# Substitutions in a minibinder against an MftR C-terminal domain-containing protein

The target was the MftR C-terminal domain-containing protein from Streptomyces sp. NBC_00659.

Target sequence: MEADHQALLLRHRLMSSVPALRDRLMREERTNLDQLVNLLADRVGRSPDDFEVRLAAAAVNAAFAQAAQYWLDRDCAPQLPDLMELAMDRIKGVLAF

Starting binder: SQFEKMVKSIKKDAKEIKKIIEKNKNFTEKEKKIYKKDADNYAKLEIVVGKYQYKFINEQYGGDDDDEAIKKIPQ

Predicted structure:
């Protein structure tokens, strides 16, 4: 996906200047992680309260979130799918269930 | 499907963000239009991130039920 470079600049400026928007976005981040925890728990047959499930879900979340943030910080210059595939390759060996 | 529920949640959040933008008295109408477009573009990015998160988990730990929904998301 090609992202609009202007989107990066606007989101940063909105978060810093509109407190209600910042608060909403922070709640969104927590909700998104919880959804990933629930997915992983279901796939591995464990409780979503299991520490190892939550740890692995947080690692998966961080890997792909960082790839997206890296892409945004470089004005969308790298190809986003390449960064995502690299993130997938690098975390496979770290997560062992 | 859990992926489809995540996509709906991302889209719902984008709608709420646009409402906050529209209600802000300090933005011009031109700024509101740009900022709402930004909210929609960021939601598209979040969906791509979610696509890869679900793809990874399904490939590593099994799961068949989201594959067609995931394939429909542009890169």

All complexes were modeled, so the structures and binding outcomes were predictions rather than measurements.

## I34->E + E46->H

In the starting binder, I34 grazed target Q6 and L10, and E46 lay near the like-charged target E28. Together, these helix 2 substitutions were computed to be neutral, and the starting binder remained the parent. E34 made no stable contact and H46 only brushed target N32, so removing the apparent repulsion brought no net benefit.

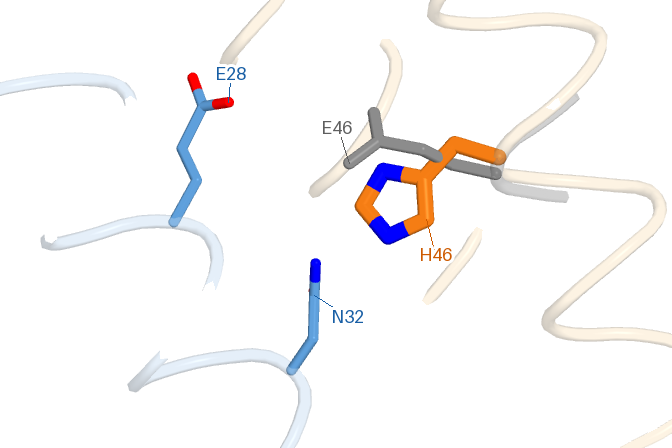
E46->H near target E28 and N32, with the old side chain gray, the new one orange and target residues blue. These views use one predicted model apiece and draw its polar contacts as dashes; the text follows the consensus of the predictions, so the two can differ.

## F56->L

Binder F56, in helix 2, packed against target V60, F64, M88, I91, K92 and L95. Leucine was computed to be favorable, and this design became the parent. L56 retained contact with target F64, M88 and K92, while binder E59 gained a salt bridge to K92 and binder Y61 reached L95. A smaller hydrophobic side chain may have let its neighbors settle around this largely nonpolar patch.

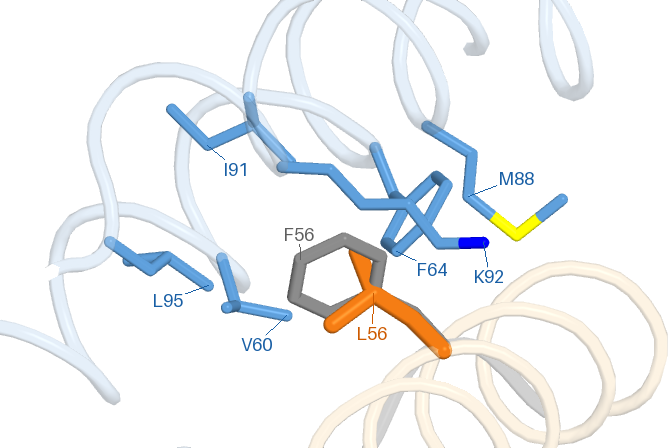
F56->L among target V60, F64, M88, I91, K92 and L95.

## I17->R

On binder helix 1, I17 rested against target L21 and L25. The substitution was computed to be favorable and was carried forward. R17 kept both contacts and formed a salt bridge with target E28. Arginine probably suited the site because its aliphatic stem could cover the leucines while its charged tip reached the acid.

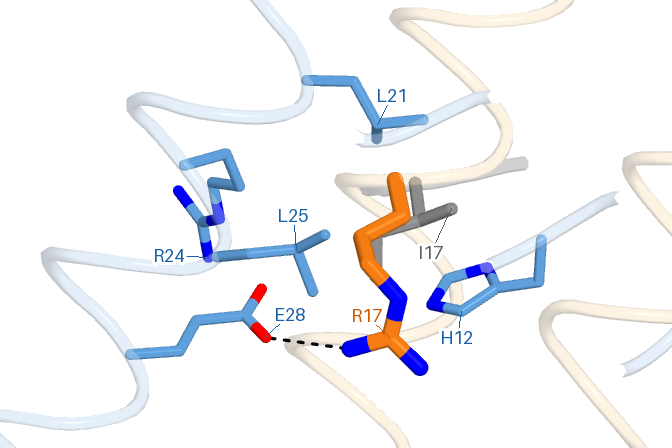
I17->R with target L21, R24, L25 and E28.

## Q60->K

Binder Q60, late in helix 2, made only marginal contact with target K92 and L95. Lysine left the computed outcome essentially unchanged and was not retained. K60 packed against both residues and hydrogen-bonded to the K92 backbone, but binder L56 lost contact with target L95, possibly offsetting the gain.

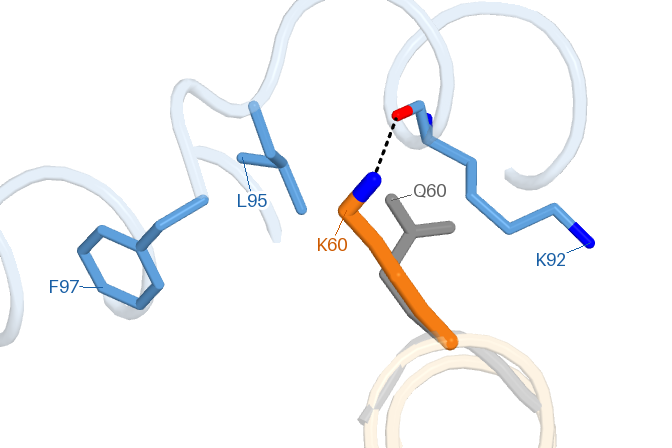
Q60->K beside target K92, L95 and F97.

## D13->G + Q53->A

Binder D13, in helix 1, formed a salt bridge with target R24 but sat near the like-charged E28. Binder Q53, in helix 2, contacted target L36, V60 and F64. Computed to be favorable, the pair entered the parent. G13 scarcely reached the target, whereas A53 still met target L36 and F64. Relief of repulsion or removal of a polar amide from a hydrophobic patch could have helped, but neither substitution was tested alone.

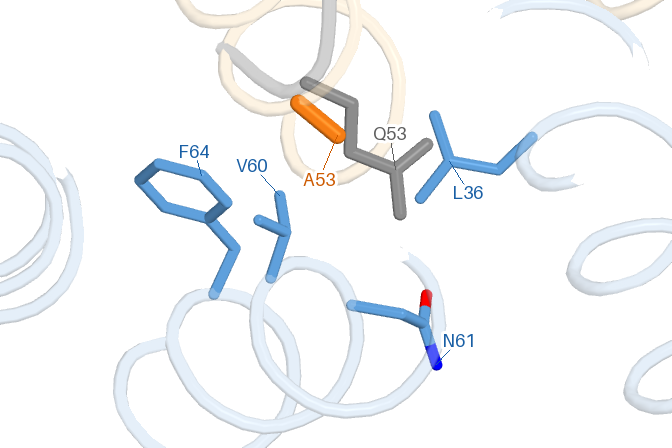
Q53->A facing target L36, V60, N61 and F64.

## E46->Q

The parent still held E46 close to target E28. Its amide counterpart was computed to be neutral and was not adopted. Q46 replaced the charge conflict with a hydrogen bond to E28, suggesting, as histidine had, that this repulsion cost little.

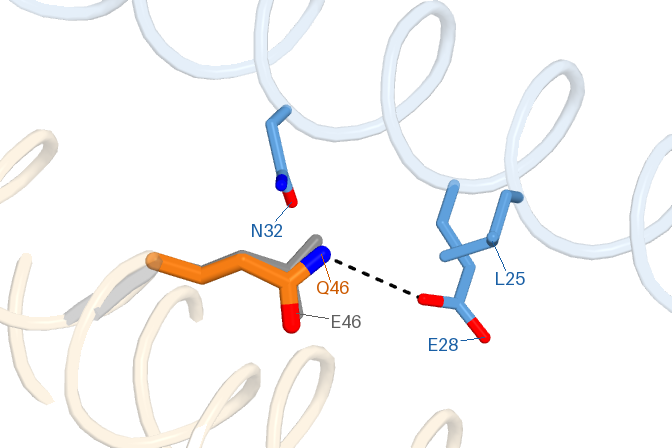
E46->Q with target L25, E28 and N32.

## Y35->F + L56->K

In binder helix 2, Y35 touched target L14, and L56 now contacted target V60, F64, M88, K92 and L95. This design was computed to be unfavorable, so the parent stood. F35 preserved the L14 contact. K56 formed a salt bridge with target E85 but kept only M88 of its former partners. Lost hydrophobic packing was the likelier cause, although the substitutions were not separated.

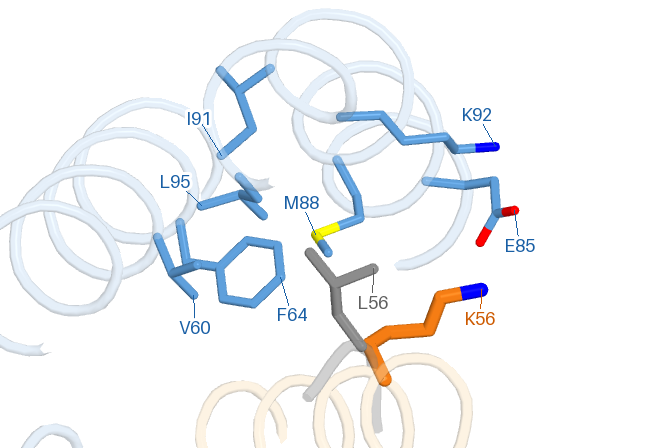
L56->K amid target V60, F64, E85, M88, K92 and L95.

## K5->T

Binder K5, early in helix 1, lay just within reach of target Q35. No appreciable change was computed for threonine, and the parent was kept. T5 touched Q35 just as lightly, consistent with a peripheral position.

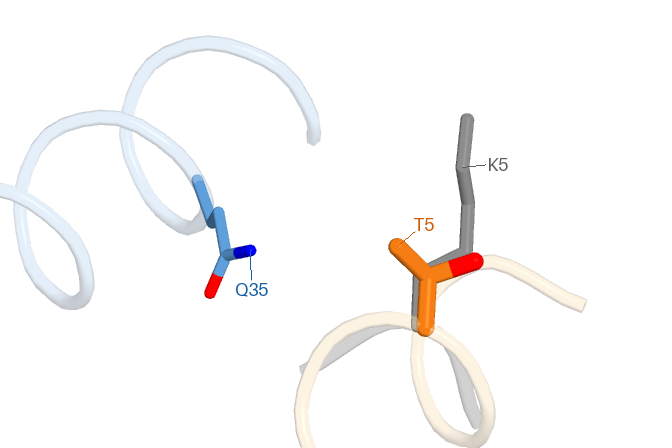
K5->T next to target Q35.

## E59->T

By this stage, E59 in binder helix 2 had lost its salt bridge and only skimmed target M88. The substitution was computed to be neutral and was set aside. T59 had no persistent target contact, so this side chain probably contributed little in the current parent.

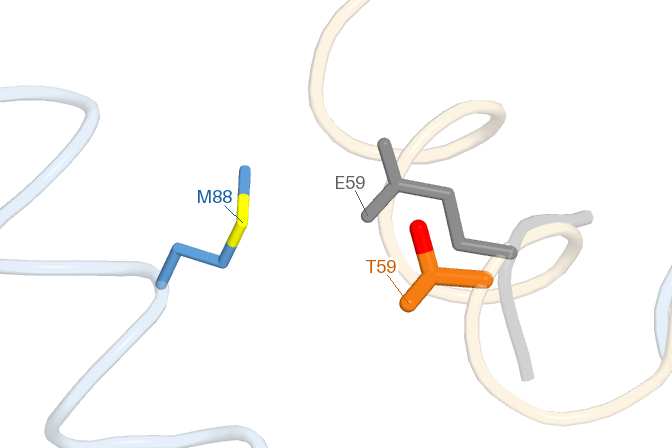
E59->T near target M88.

## Y42->H

Binder Y42, in helix 2, lay against target R11 and L25. With histidine, the design was computed to be comparable to the parent, which was retained. H42 still packed against R11 and added a hydrogen bond to it, perhaps compensating for the lost L25 contact.

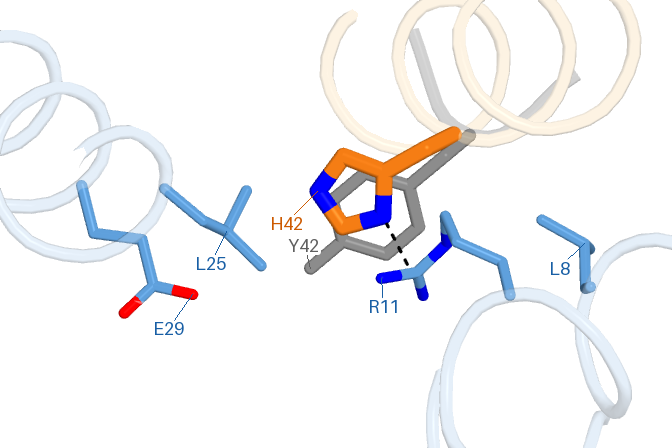
Y42->H with target L8, R11, L25 and E29.

## M6->A + D38->Y

M6 in binder helix 1 contacted target N32, and D38 in helix 2 contacted target R11. The combined effect was computed to be neutral, and neither substitution was kept. A6 merely grazed target Q35, while Y38 stayed against R11. The larger ring apparently found no additional surface to use.

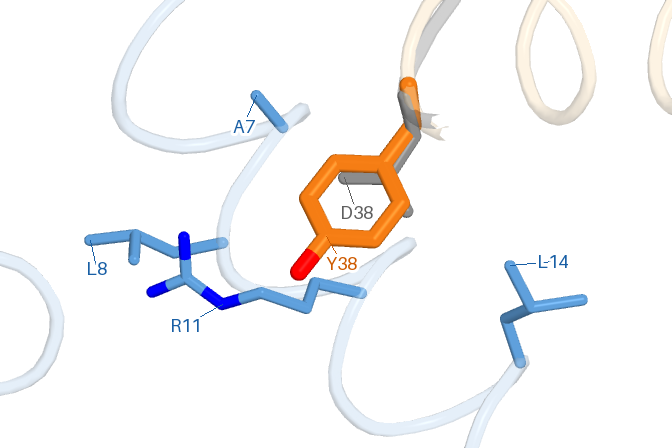
D38->Y beside target A7, L8, R11 and L14.

## M6->W + K37->P

Binder M6 packed against target N32, while K37 in binder helix 2 formed a salt bridge with target D4. The pair was computed to be unfavorable and was discarded. W6 covered target N32 and Q35, but P37 made no lasting contact. The lost salt bridge, helix strain from proline or the bulk of tryptophan could each have contributed.

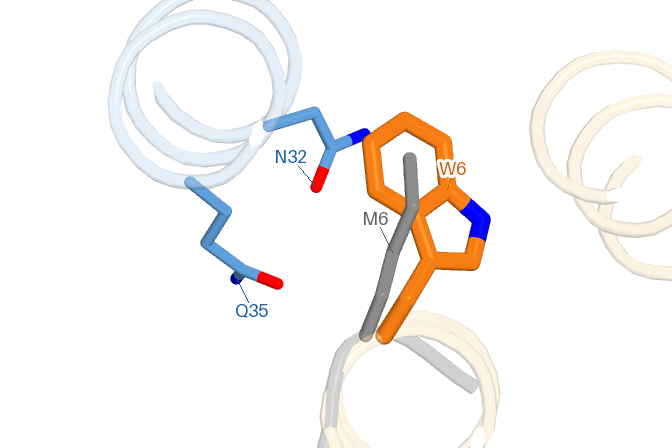
M6->W against target N32 and Q35.

## A53->M

Binder A53 sat against target L36 and F64. Methionine here was computed to be unfavorable, and alanine stayed. M53 additionally reached target V60 and N61, but binder V48, V49 and Y54 lost contacts with target M84, A65 and L36, respectively. The longer side chain may have kept helix 2 from seating closely.

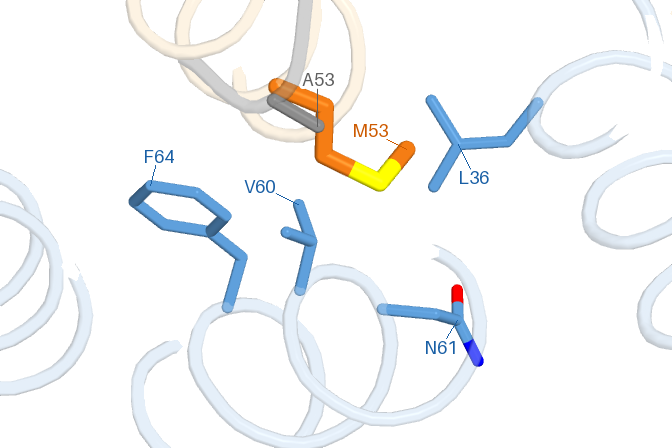
A53->M among target L36, V60, N61 and F64.

## R17->D + F27->Y

Binder R17 contacted target L21 and L25 and paired with E28, while F27 in a binder loop covered target L14 and V18. The design was computed to be on a par with the parent and did not replace it. D17 kept L21 and formed a salt bridge with target R24 instead, and Y27 made only glancing contacts. With both an acid and a base nearby, position 17 seemed able to use either charge, though aspartate was not tested alone.

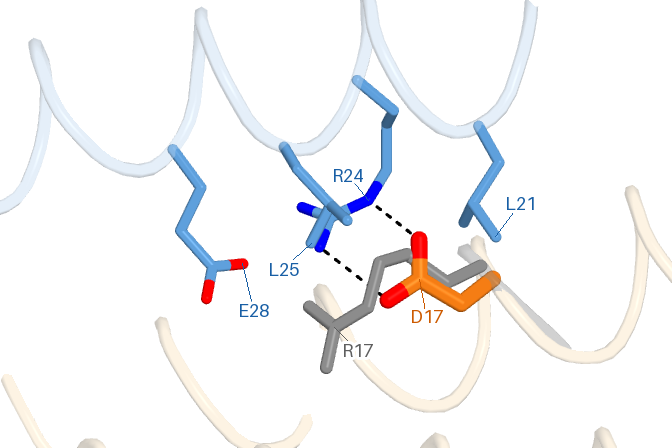
R17->D with target L21, R24, L25 and E28.

## L56->E

Binder L56 occupied the patch formed by target V60, F64, M88, K92 and L95. The computed effect of glutamate was unfavorable, and leucine was retained. E56 kept F64 and M88 and gained a salt bridge to K92, but lost V60 and L95. As with lysine, an ion pair appeared to be a poor exchange for nonpolar packing.

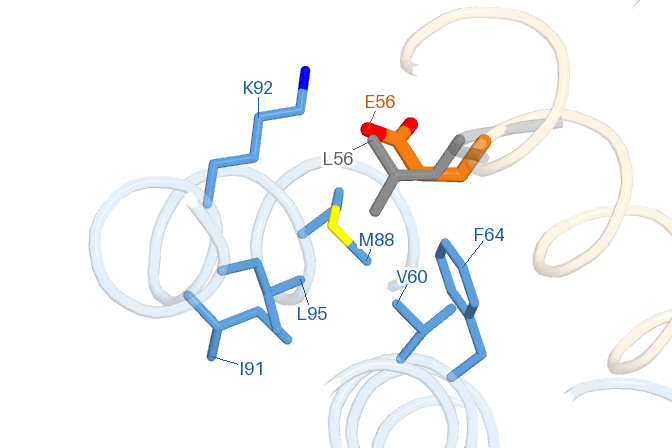
L56->E amid target V60, F64, M88, K92 and L95.

## M6->A + A53->P

In the parent, M6 met target N32, and A53 met target L36 and F64. These substitutions were computed to be neutral together and were not carried forward. A6 lightly touched target Q35, and P53 preserved both of alanine's contacts. Proline's compactness may have mattered more here than its tendency to distort helices.

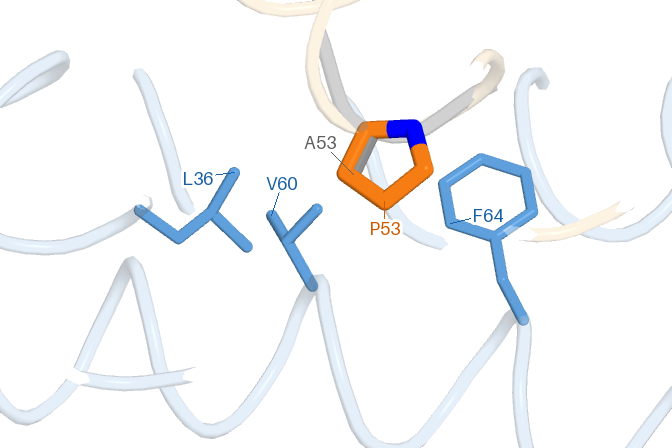
A53->P facing target L36, V60 and F64.

## D13->G + I17->R + Q53->A + F56->L

The best design carried these four substitutions. It was computed to be far more favorable than the starting binder, and its interface was predicted with confidence.

Final binder: SQFEKMVKSIKKGAKERKKIIEKNKNFTEKEKKIYKKDADNYAKLEIVVGKYAYKLINEQYGGDDDDEAIKKIPQ

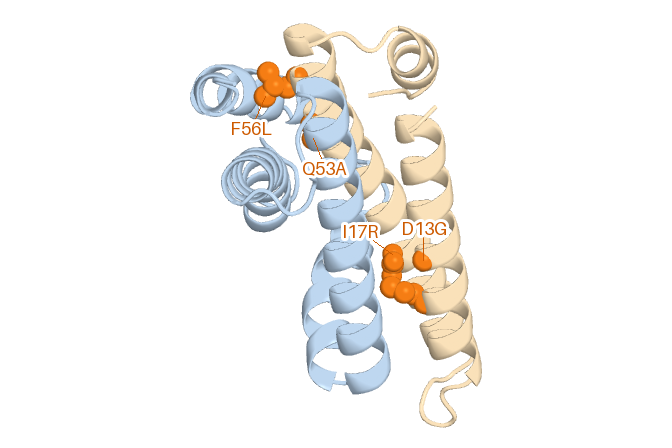
The final complex, with the target pale blue, the binder pale orange and side chains that differ from the start as orange spheres.

In the model, binder helix 2 carried most of the interface. Its V49, Y52, A53 and L56 surrounded target F64, its L45 met target A68, W71 and L72, and its I57 and Y61 covered the surface around target L40. Binder K55 and D66 added salt bridges to target E85 and R43, respectively. Of these positions, only 53 and 56 were varied.

The predictions favored a medium-sized hydrophobic side chain at binder position 56, a compact one at 53 (introduced alongside glycine at 13), and one at 17 that could pack against target L21 while forming a salt bridge. They argued against charge at 56, bulk at 53, and tryptophan at 6 combined with proline at 37. Extra hydrogen bonds from positions 42, 46 or 60 offered no predicted advantage.